# Side-chain substitutions in a minibinder against a ferritin-like diiron protein

The target was a ferritin-like diiron domain-containing protein: MNRRKIPKGTKTYENLKAGFQGESMANRRYLYYARLARERGLDEIAEVFEKTANAETGHAFGILMHLGVDPVAEIEINDVEDALRAAIYGETYEWTQMYPGFAKVAREEGFHEVAQWFEALAKIERFHAGRFNEALEKYLKAKGVKTEVEDEVLVK

The starting design was an 81-residue minibinder: SSPAQEAEDQAELDFLFKILLGLISALGGGNDPEAIQMKKDAQKRYKELKADPKATISQVVDFLEGLFNKIDDLKFKIKDQ

In silico complex, binder last:
């Protein structure tokens, strides 16, 4: 897909990233509030949250199309390979650094159940990274790229 | 995958399962009947998966992720009540 590249370091680049972040956060918050409303039998309110969350998905996708770069890994997305590598990057950061660090802080501050929750998330993200690695290896083989003898073996 | 990688993966799955059992045990202050049953069912199923030579790492991950989601759902239900 040939898209106009928004230069890294421009204000528009940062605004696209921030907008994606905001739209994505709103989407999940509204789905969570819809769940709260439905548990209380407030179906009309739940529907408002659900409809709004669906719109936020469309907004977020539109932002990604303009950005053309994965907002986490900050690599150009021109092919499925790039998307897989970006996903592996994000999941690997989450399981090796982000969630273990969060768990450590939560434990130091005395929030032990939250720390356990972060530890569980870290373990889960490790296996998500593994699944994306397997998908990438399969994709590259189908594409005719030799992955088993090249510069670096895919992450475990 | 190599035998060393498979052993590492299995150890990590065991650690994840122990964490999940701890989370289940904390639900409702340890007295929620649904949580108690969930823990029993999870222990039985995990034991079966570990004993099954045909069970793949991916299948065990699917089970543990499903269990994680069930814990979240039950916690939400308990907290909302």
């Amino acid at each position: 897909m040939n898209r106009r590249k928004i230069p890294k370091g421009t204000k528009t680049y940062e605004n696209l990233k921030a907008g994606f972040q905001g739209e994505s956060m709103a989407n999940r918050r509204y789905l969570y509030y819809a769940r709260l409303a439905r548990e209380r039998g407030l179906d009309e309110i739940a529907e408002v949250f659900e409809k709004t969350a669906n719109a936020e998905t469309g907004h977020a996708f539109g932002i990604l199309m303009h950005l053309g770069v994965d907002p986490v890994a900050e690599i150009e997305i021109n092919d499925v390979e790039d998307a897989l590598r970006a996903a592996i990057y994000g999941e690997t950061y989450e399981w090796t650094q982000m969630y273990p660090g969060f768990a450590k802080v939560a434990r130091e501050e005395g929030f032990h159940e939250v720390a356990q929750w972060f530890e569980a998330l870290a373990k889960i993200e490790r296996f998500h990274a593994g699944r994306f690695n397997e998908a990438l290896e399969k994709y590259l083989k189908a594409k005719g790229v030799k992955t088993e003898v090249e510069d670096e073996v895919l992450v475990k | 995958s190599s035998p060393a990688q498979e052993a590492e993966d299995q150890a990590e799955l065991d650690f994840l399962f122990k964490i999940l059992l701890g989370l289940i045990s904390a639900l409702g202050g340890g007295n929620d009947p649904e949580a108690i049953q969930m823990k029993k069912d999870a222990q039985k199923r995990y034991k079966e998966l570990k004993a099954d030579p045909k069970a793949t790492i991916s299948q065990v991950v699917d089970f543990l992720e499903g269990l994680f989601n069930k814990i979240d759902d039950l916690k939400f239900k308990i907290k909302d009540q």

The site lay on target helices. A largely hydrophobic strip ran from Trp117 through Ala120, Leu121 and Ile124 to Phe127, bordered by polar target residues including Glu113, Lys123, Arg126, His128 and Arg131. Target Tyr32, Arg35, Leu36, Glu39 and Arg40 formed an adjoining patch. The binder laid its first and third helices along the strip, and the end of the third reached the patch.

All structures and binding outcomes here were computed, and none was checked by experiment. Each round altered the parent sequence, meaning the best design up to that point, and was judged against it.

## Round 1: V61F

Val61, on the binder's third helix, rested against target Phe127. In summary, the prediction for V61F was a large improvement.

Phe61 kept that contact and also reached target Ile124, His128 and Arg131. The ring probably filled space that the short valine had left open, burying more nonpolar surface. V61F was carried forward.

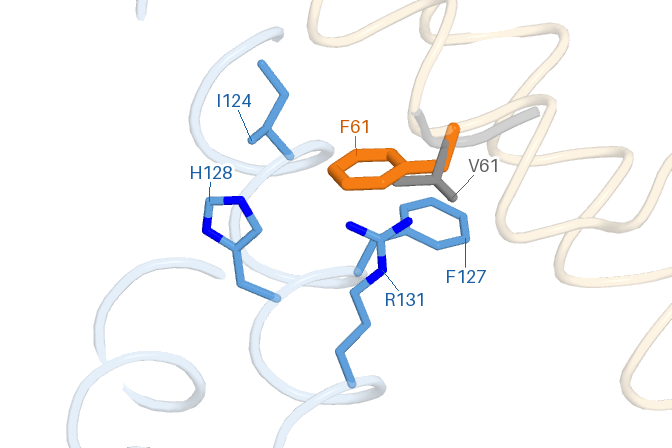
V61F beside target Ile124, Phe127, His128 and Arg131, with the old side chain in gray, the new one in orange and target residues in blue. Only one of the repeated predictions is pictured each time, with dashes for its possible hydrogen bonds; a bond that most other predictions lack is treated as absent in the text.

## Round 2: D80Y

Near the binder's C-terminus, Asp80 formed a salt bridge with target Arg40 and lay close to the negatively charged target Glu39. What D80Y did to predicted binding, relative to the parent sequence, was improve it.

Tyr80 leaned on target Leu36 and held target Arg40 through a backbone hydrogen bond. Added packing and relief of charge repulsion plausibly outweighed the lost salt bridge. D80Y joined V61F in the parent sequence.

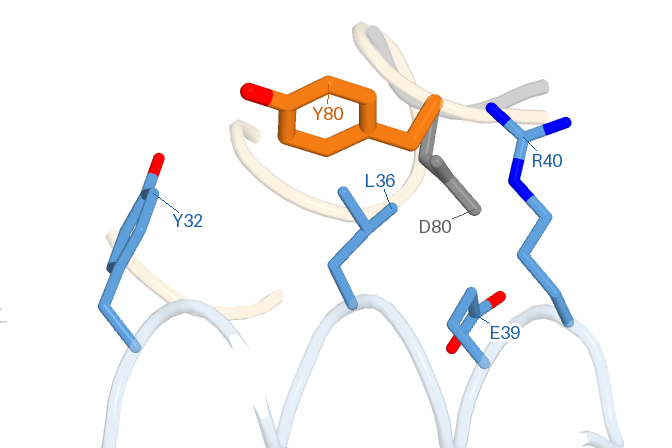
D80Y with target Tyr32, Leu36, Glu39 and Arg40.

## Round 3: D72N

Binder Asp72 paired its charge with target Arg35 and touched target Trp117. Our model estimated that D72N left binding about the same.

The neutral Asn72 gave up the salt bridge and made a hydrogen bond to target Trp117, so one polar interaction may have compensated for another. The parent sequence kept Asp72.

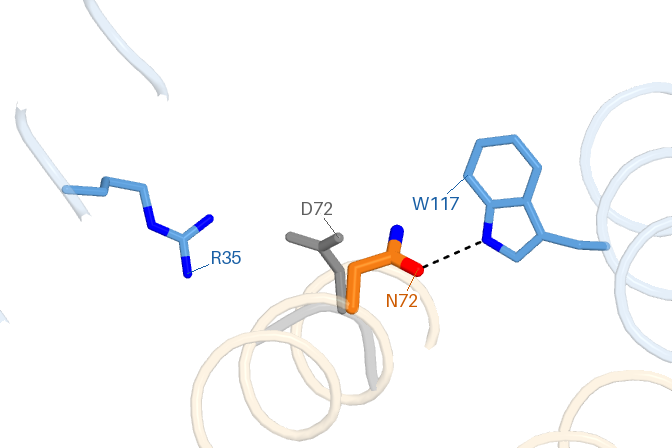
D72N with target Arg35 and Trp117.

## Round 4: E8Y and Y80L

Glu8, on the binder's first helix, formed a salt bridge with target Arg126, while binder Tyr80 engaged target Leu36 and Arg40. The model's output for E8Y with Y80L was severely impaired binding.

The variant could not be placed reliably on the target, so its contacts were unknown. Removing a charge pair at one end of the interface and an aromatic ring at the other may have loosened both, but the effects could not be separated. Neither substitution was kept.

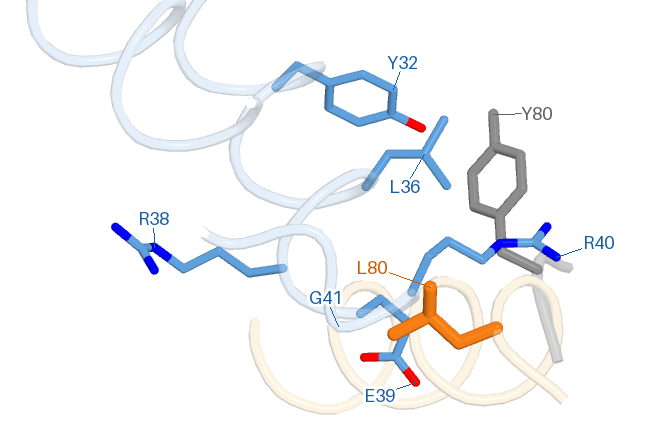
Y80L, laid onto the earlier design's pose, near target Tyr32, Leu36, Glu39 and Arg40.

## Round 5: F61Y and I71M

Binder Phe61 sat among target Ile124, Phe127, His128 and Arg131, whereas binder Ile71 only grazed target Trp117. For F61Y with I71M, the direction of predicted binding was steeply downward.

No dependable arrangement of the complex emerged. A tyrosine hydroxyl can be costly to bury without a partner, and methionine is more flexible than isoleucine, so either could have contributed. The parent sequence stood.

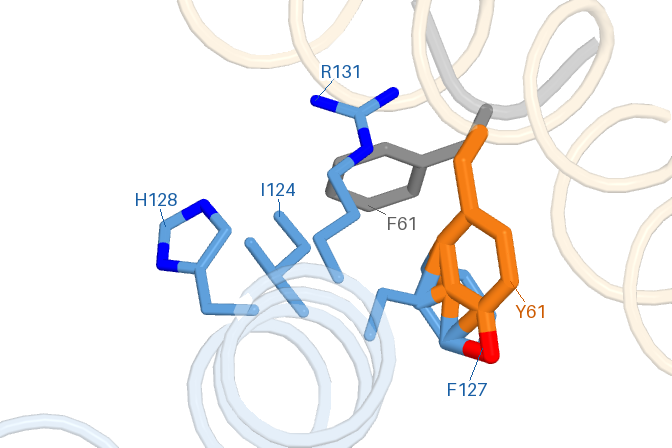
F61Y with target Ile124, Phe127, His128 and Arg131.

## Round 6: L23Y and E65M

Leu23, on the binder's first helix, lay against target Gln116 and Trp117, and Glu65, on its third, hydrogen-bonded to target His128. The computed verdict on L23Y with E65M was a major setback.

Tyr23 still touched target Trp117 and hydrogen-bonded to the target backbone at Glu113 and Trp117, while Met65 met target Ile124. The binder shifted, however, separating its Leu16 from target Lys123, its Ile19 from target Glu119 and its Phe68 from target Ala120. The new local contacts apparently did not repay the wider disruption, and the pair was dropped.

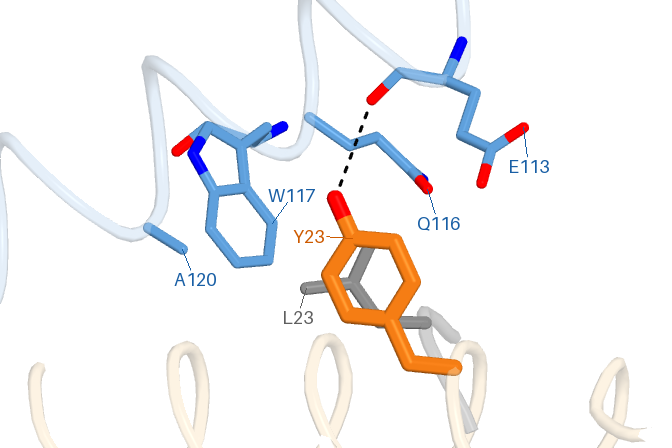
L23Y with target Glu113, Gln116, Trp117 and Ala120.

## Round 7: E8D and D62E

Binder Glu8 and Asp62 formed salt bridges with target Arg126 and Arg131, respectively. What E8D with D62E did to modelled binding was reduce it sharply.

The binder's position was too uncertain for contacts to be read. Both substitutions preserved charge, which suggested that reach mattered: a side chain one carbon longer or shorter can misalign a salt bridge. Neither was retained.

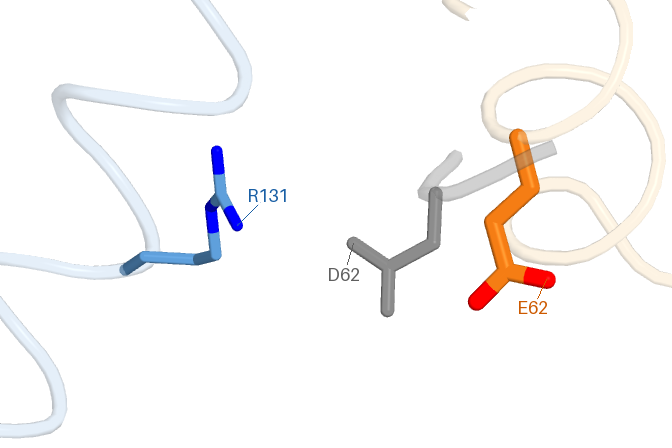
D62E with target Arg131.

## Round 8: L13W and S58Y

Binder Leu13 touched target Phe127, and binder Ser58 held target Arg131 through backbone and side-chain hydrogen bonds. Our model estimated that L13W with S58Y greatly diminished binding.

Trp13 stayed on target Phe127, while Tyr58 lay against target Arg131 and Glu134, hydrogen-bonding to the latter. Binder Glu12 took over binder Asp9's salt bridge to target Arg126, and both acids lost touch with target Phe127. The added bulk may have crowded this end of the site, though the lost serine hydrogen bonds could also have mattered. The variant was set aside.

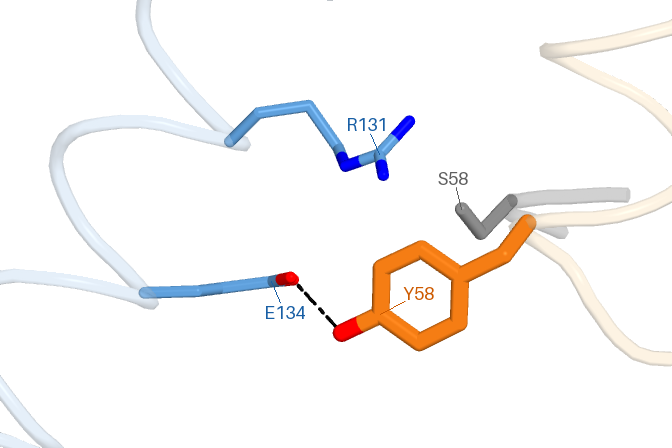
S58Y with target Arg131 and Glu134.

## Round 9: E12D

Binder Glu12 formed a salt bridge with target Lys123 and lay alongside target Arg126 and Phe127. The model's output for E12D was essentially unaltered binding.

Asp12 touched the same residues and paired with both target Lys123 and Arg126. The shorter acid seemed to suit this basic edge equally well, and the extra salt bridge may have added little because such pairs compete with water. Glu12 stayed.

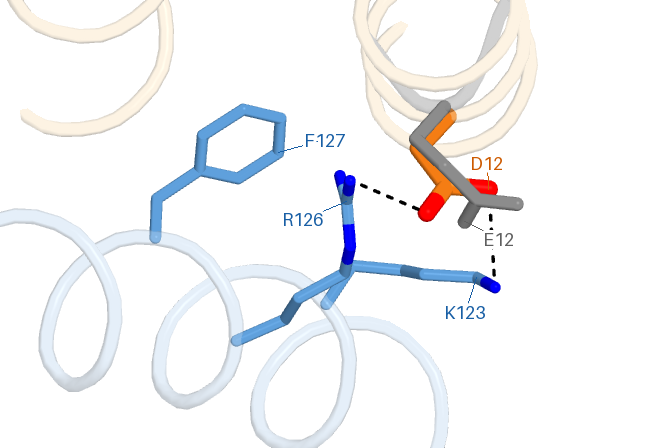
E12D with target Lys123, Arg126 and Phe127.

## Round 10: I71T and Y80H

Binder Ile71 made only glancing contact with target Trp117, and binder Tyr80 met target Leu36 and Arg40. With I71T and Y80H together, predicted binding headed far downward.

The prediction gave no trustworthy placement to explain this. Threonine is more polar than isoleucine and less favorable in a helix, and histidine offers less nonpolar surface than tyrosine, so both were plausible causes. The parent sequence was unchanged.

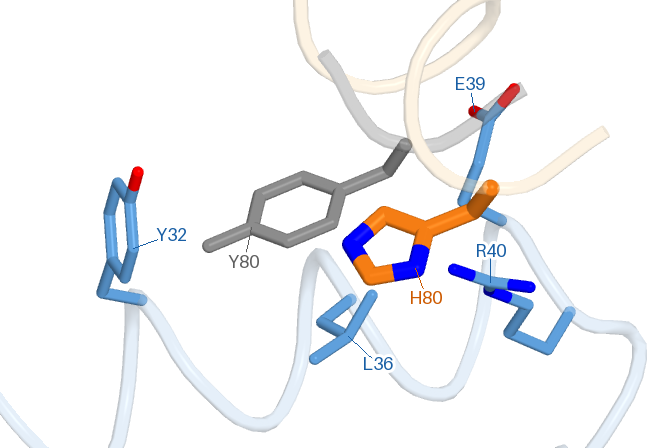
Y80H, superimposed on the earlier design's pose, near target Tyr32, Leu36, Glu39 and Arg40.

## Round 11: F68W

Phe68, on the binder's third helix, nestled among target Trp117, Ala120, Leu121 and Ile124. In summary, F68W was a predicted setback.

Trp68 touched the same residues, so the contacts alone did not explain the loss. The larger indole may simply have fitted this part of the strip less comfortably. Phe68 was retained.

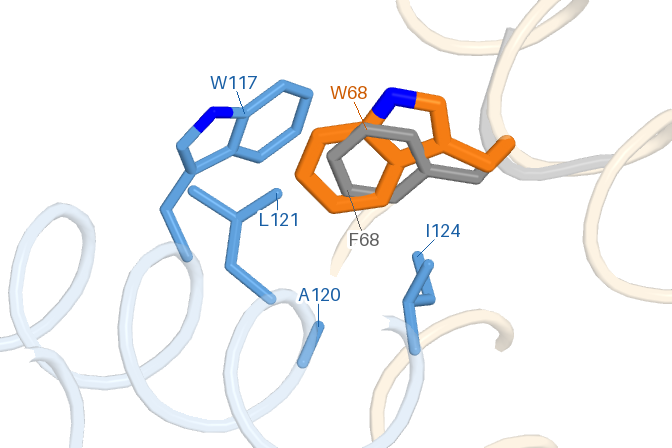
F68W with target Trp117, Ala120, Leu121 and Ile124.

## Round 12: L13W and F68N

Binder Leu13 rested on target Phe127, while binder Phe68 covered the target strip from Trp117 to Ile124. The computed effect of L13W with F68N, relative to the parent sequence, was to reduce binding greatly.

Trp13 still met target Phe127, but Asn68 reached only target Ile124. Binder Glu8 and Asp9 lost their salt bridges to target Arg126, and Asp9 left target Phe127, although binder Glu12 gained a bridge to that arginine and binder Glu65 settled against target His128. A small polar residue probably covered the strip poorly, but Trp13 may have shared the blame, since binder Asp9 had also disengaged in round 8. Both were discarded.

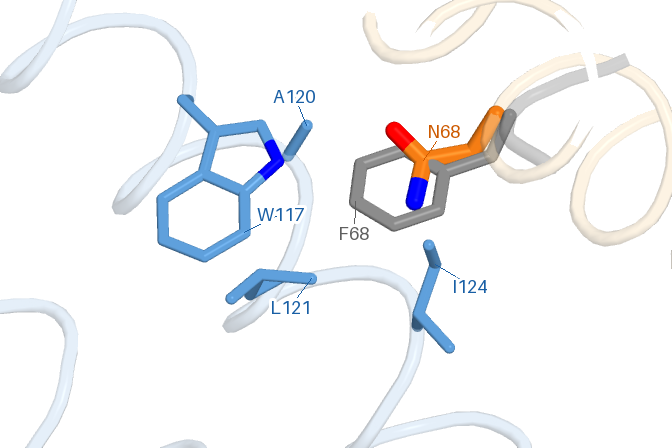
F68N with target Trp117, Ala120, Leu121 and Ile124.

## Round 13: L16M

Leu16, in the middle of the binder's first helix, fitted against target Ala120, Lys123 and Ile124. Our model estimated that L16M diminished binding drastically.

No reliable binding geometry was obtained. Because methionine is also hydrophobic and of similar size, the result suggested that leucine's compact, branched shape mattered here. Leu16 remained.

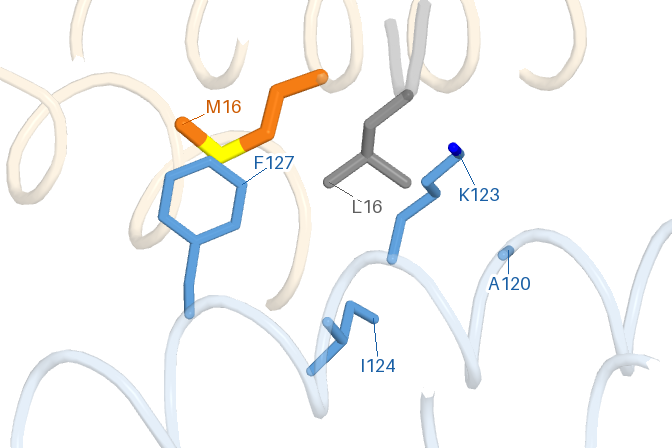
L16M, laid onto the earlier design's pose, near target Ala120, Lys123, Ile124 and Phe127.

## Round 14: L13I and Y80H

Binder Leu13 contacted target Phe127, and binder Tyr80 combined packing against target Leu36 with a backbone hydrogen bond to target Arg40. For L13I with Y80H, the model reported impaired binding.

Ile13 and His80 kept their respective packing partners, but the hydrogen bond disappeared. That loss, the smaller ring or isoleucine's weaker helix preference could have been responsible. The drop was milder than in round 10, which also included Y80H, hinting that I71T had done harm there. Neither substitution was adopted.

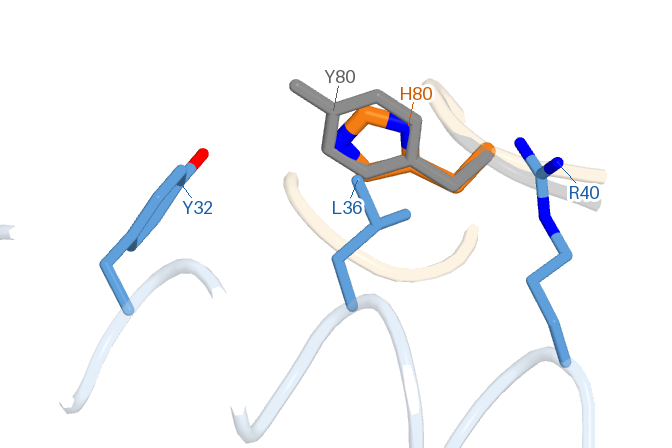
Y80H with target Tyr32, Leu36 and Arg40.

## Round 15: F15A and G22N

On the binder's first helix, Phe15 leaned against target Lys123, and Gly22 had no consistent target partner. For F15A with G22N, the direction of predicted binding was upward.

Ala15 still touched target Lys123, which binder Ile19 now reached as well, and Asn22 brushed target Gln116. Removing the ring may have let the lysine settle closer, and replacing glycine may have steadied the helix. Neither was tested alone, and both entered the parent sequence.

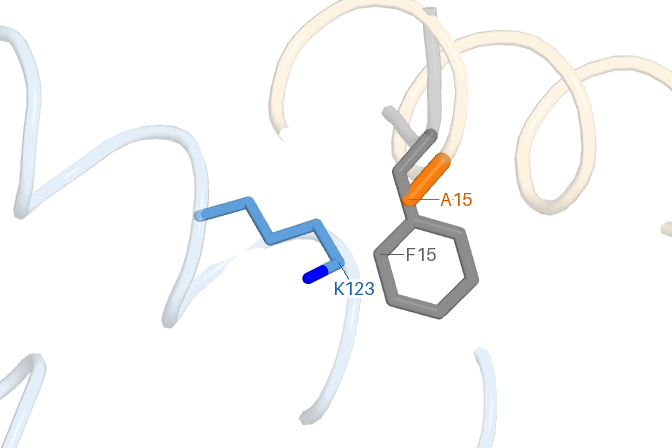
F15A with target Lys123.

## Round 16: Q5E

Gln5, near the binder's N-terminus, only skimmed target Arg126. The prediction for Q5E amounted to a neutral change.

Glu5 made no lasting contact with the target. Although its charge complemented the nearby arginine, it probably sat too far toward the rim to benefit. The parent sequence kept Gln5.

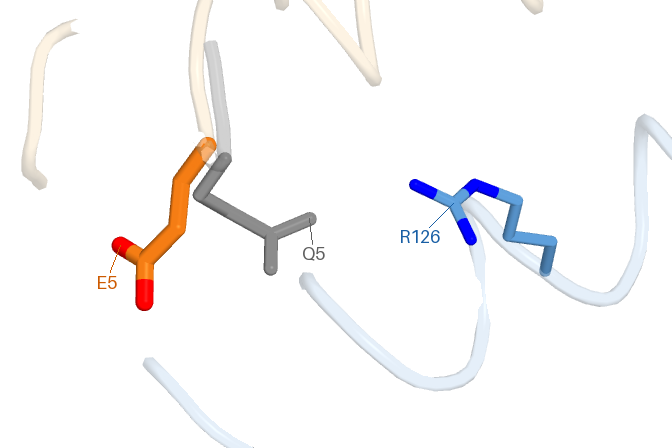
Q5E with target Arg126.

## Round 17: F63Y

Phe63, on the binder's third helix, had no persistent contact with the target. What F63Y did to predicted binding was essentially nothing.

Tyr63 likewise stayed out of the interface, which probably explained why the added hydroxyl mattered so little. It was not carried forward.

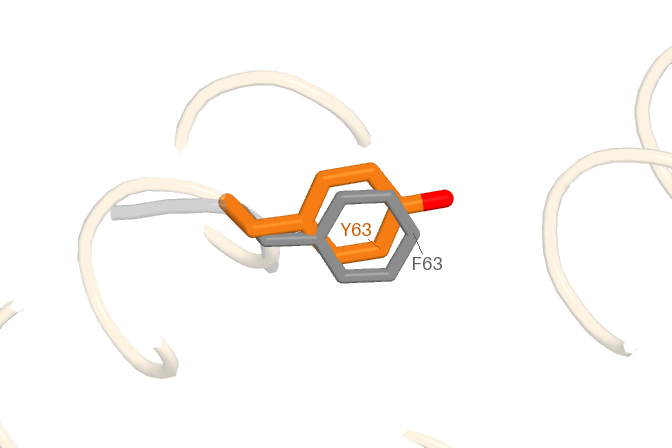
F63Y, with no target residue close enough to be drawn.

## Round 18: E8D

Binder Glu8 lay against target Arg126 and formed a salt bridge with it. Our model estimated that E8D did not appreciably change binding.

The shorter Asp8 scarcely reached the arginine, so this salt bridge appeared dispensable. That pointed to D62E, or to the combination, as the source of the loss in round 7, although the parent sequence had since changed. Glu8 was kept.

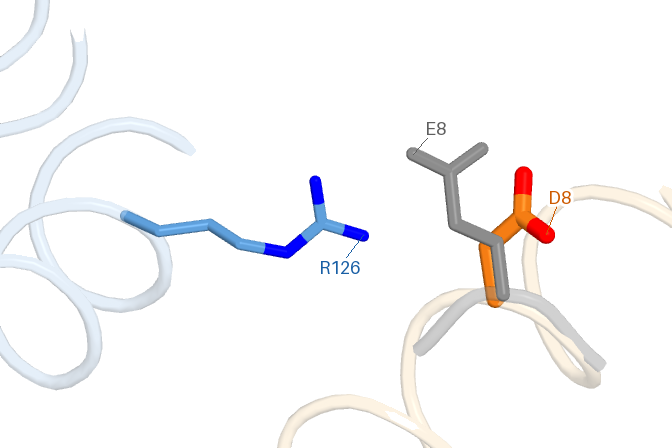
E8D with target Arg126.

## Round 19: L16H

Binder Leu16 sat against target Ala120, Lys123 and Ile124. The model's output for L16H was heavily impaired binding.

His16 kept those neighbors, but binder Ala15 parted from target Lys123 and binder Ile19 from target Gln116. A new hydrogen bond between binder Tyr80 and target Tyr32 evidently did not compensate. A flat, polar ring probably matched this surface poorly, and together with L16M the result suggested a need for both hydrophobicity and leucine's shape. The substitution was rejected.

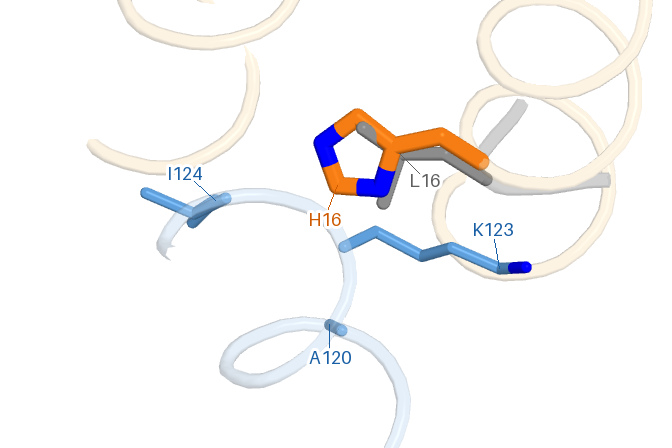
L16H with target Ala120, Lys123 and Ile124.

## The resulting design and what the target wants

The best design carried F15A, G22N, V61F and D80Y. It was predicted to bind far better than the start, and its interface was modelled with confidence.

Its sequence was: SSPAQEAEDQAELDALFKILLNLISALGGGNDPEAIQMKKDAQKRYKELKADPKATISQVFDFLEGLFNKIDDLKFKIKYQ

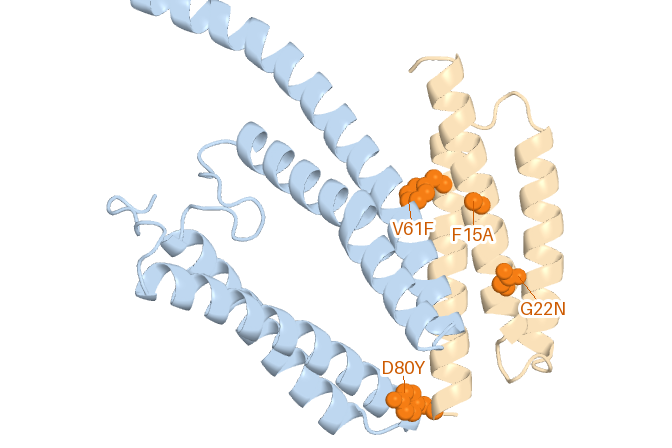
The whole final complex, with the target in pale blue, the binder in pale orange and the side chains that differ from the start as orange spheres.

The predictions favored closely fitted hydrophobic side chains along the target strip from Trp117 to Phe127: leucine at binder position 16 and phenylalanine at 61 and 68. At binder position 80, beside target Leu36 and Glu39, they preferred tyrosine to aspartate. Binder Ala15 and Asn22 were favored as a pair.

Around that core, the modelled interface matched binder acids at 8, 9, 12, 62 and 73 to the target's basic residues, and binder Lys75 to target Glu113. Binder Ile19 and Phe76 added broad packing, though neither was varied. Conservative substitutions at binder positions 5, 8, 12, 63 and 72 made little computed difference.

The predictions argued against methionine or histidine at binder position 16 and tryptophan at 68. With less certainty, because the substitutions came in pairs, they also disfavored bulky rings at 13, 23 and 58, more polar residues at 61, 68 and 71, a longer acid at 62, and giving up Glu65 or Tyr80. Extra size was favored where it reached uncovered target surface without disturbing the packing already in place.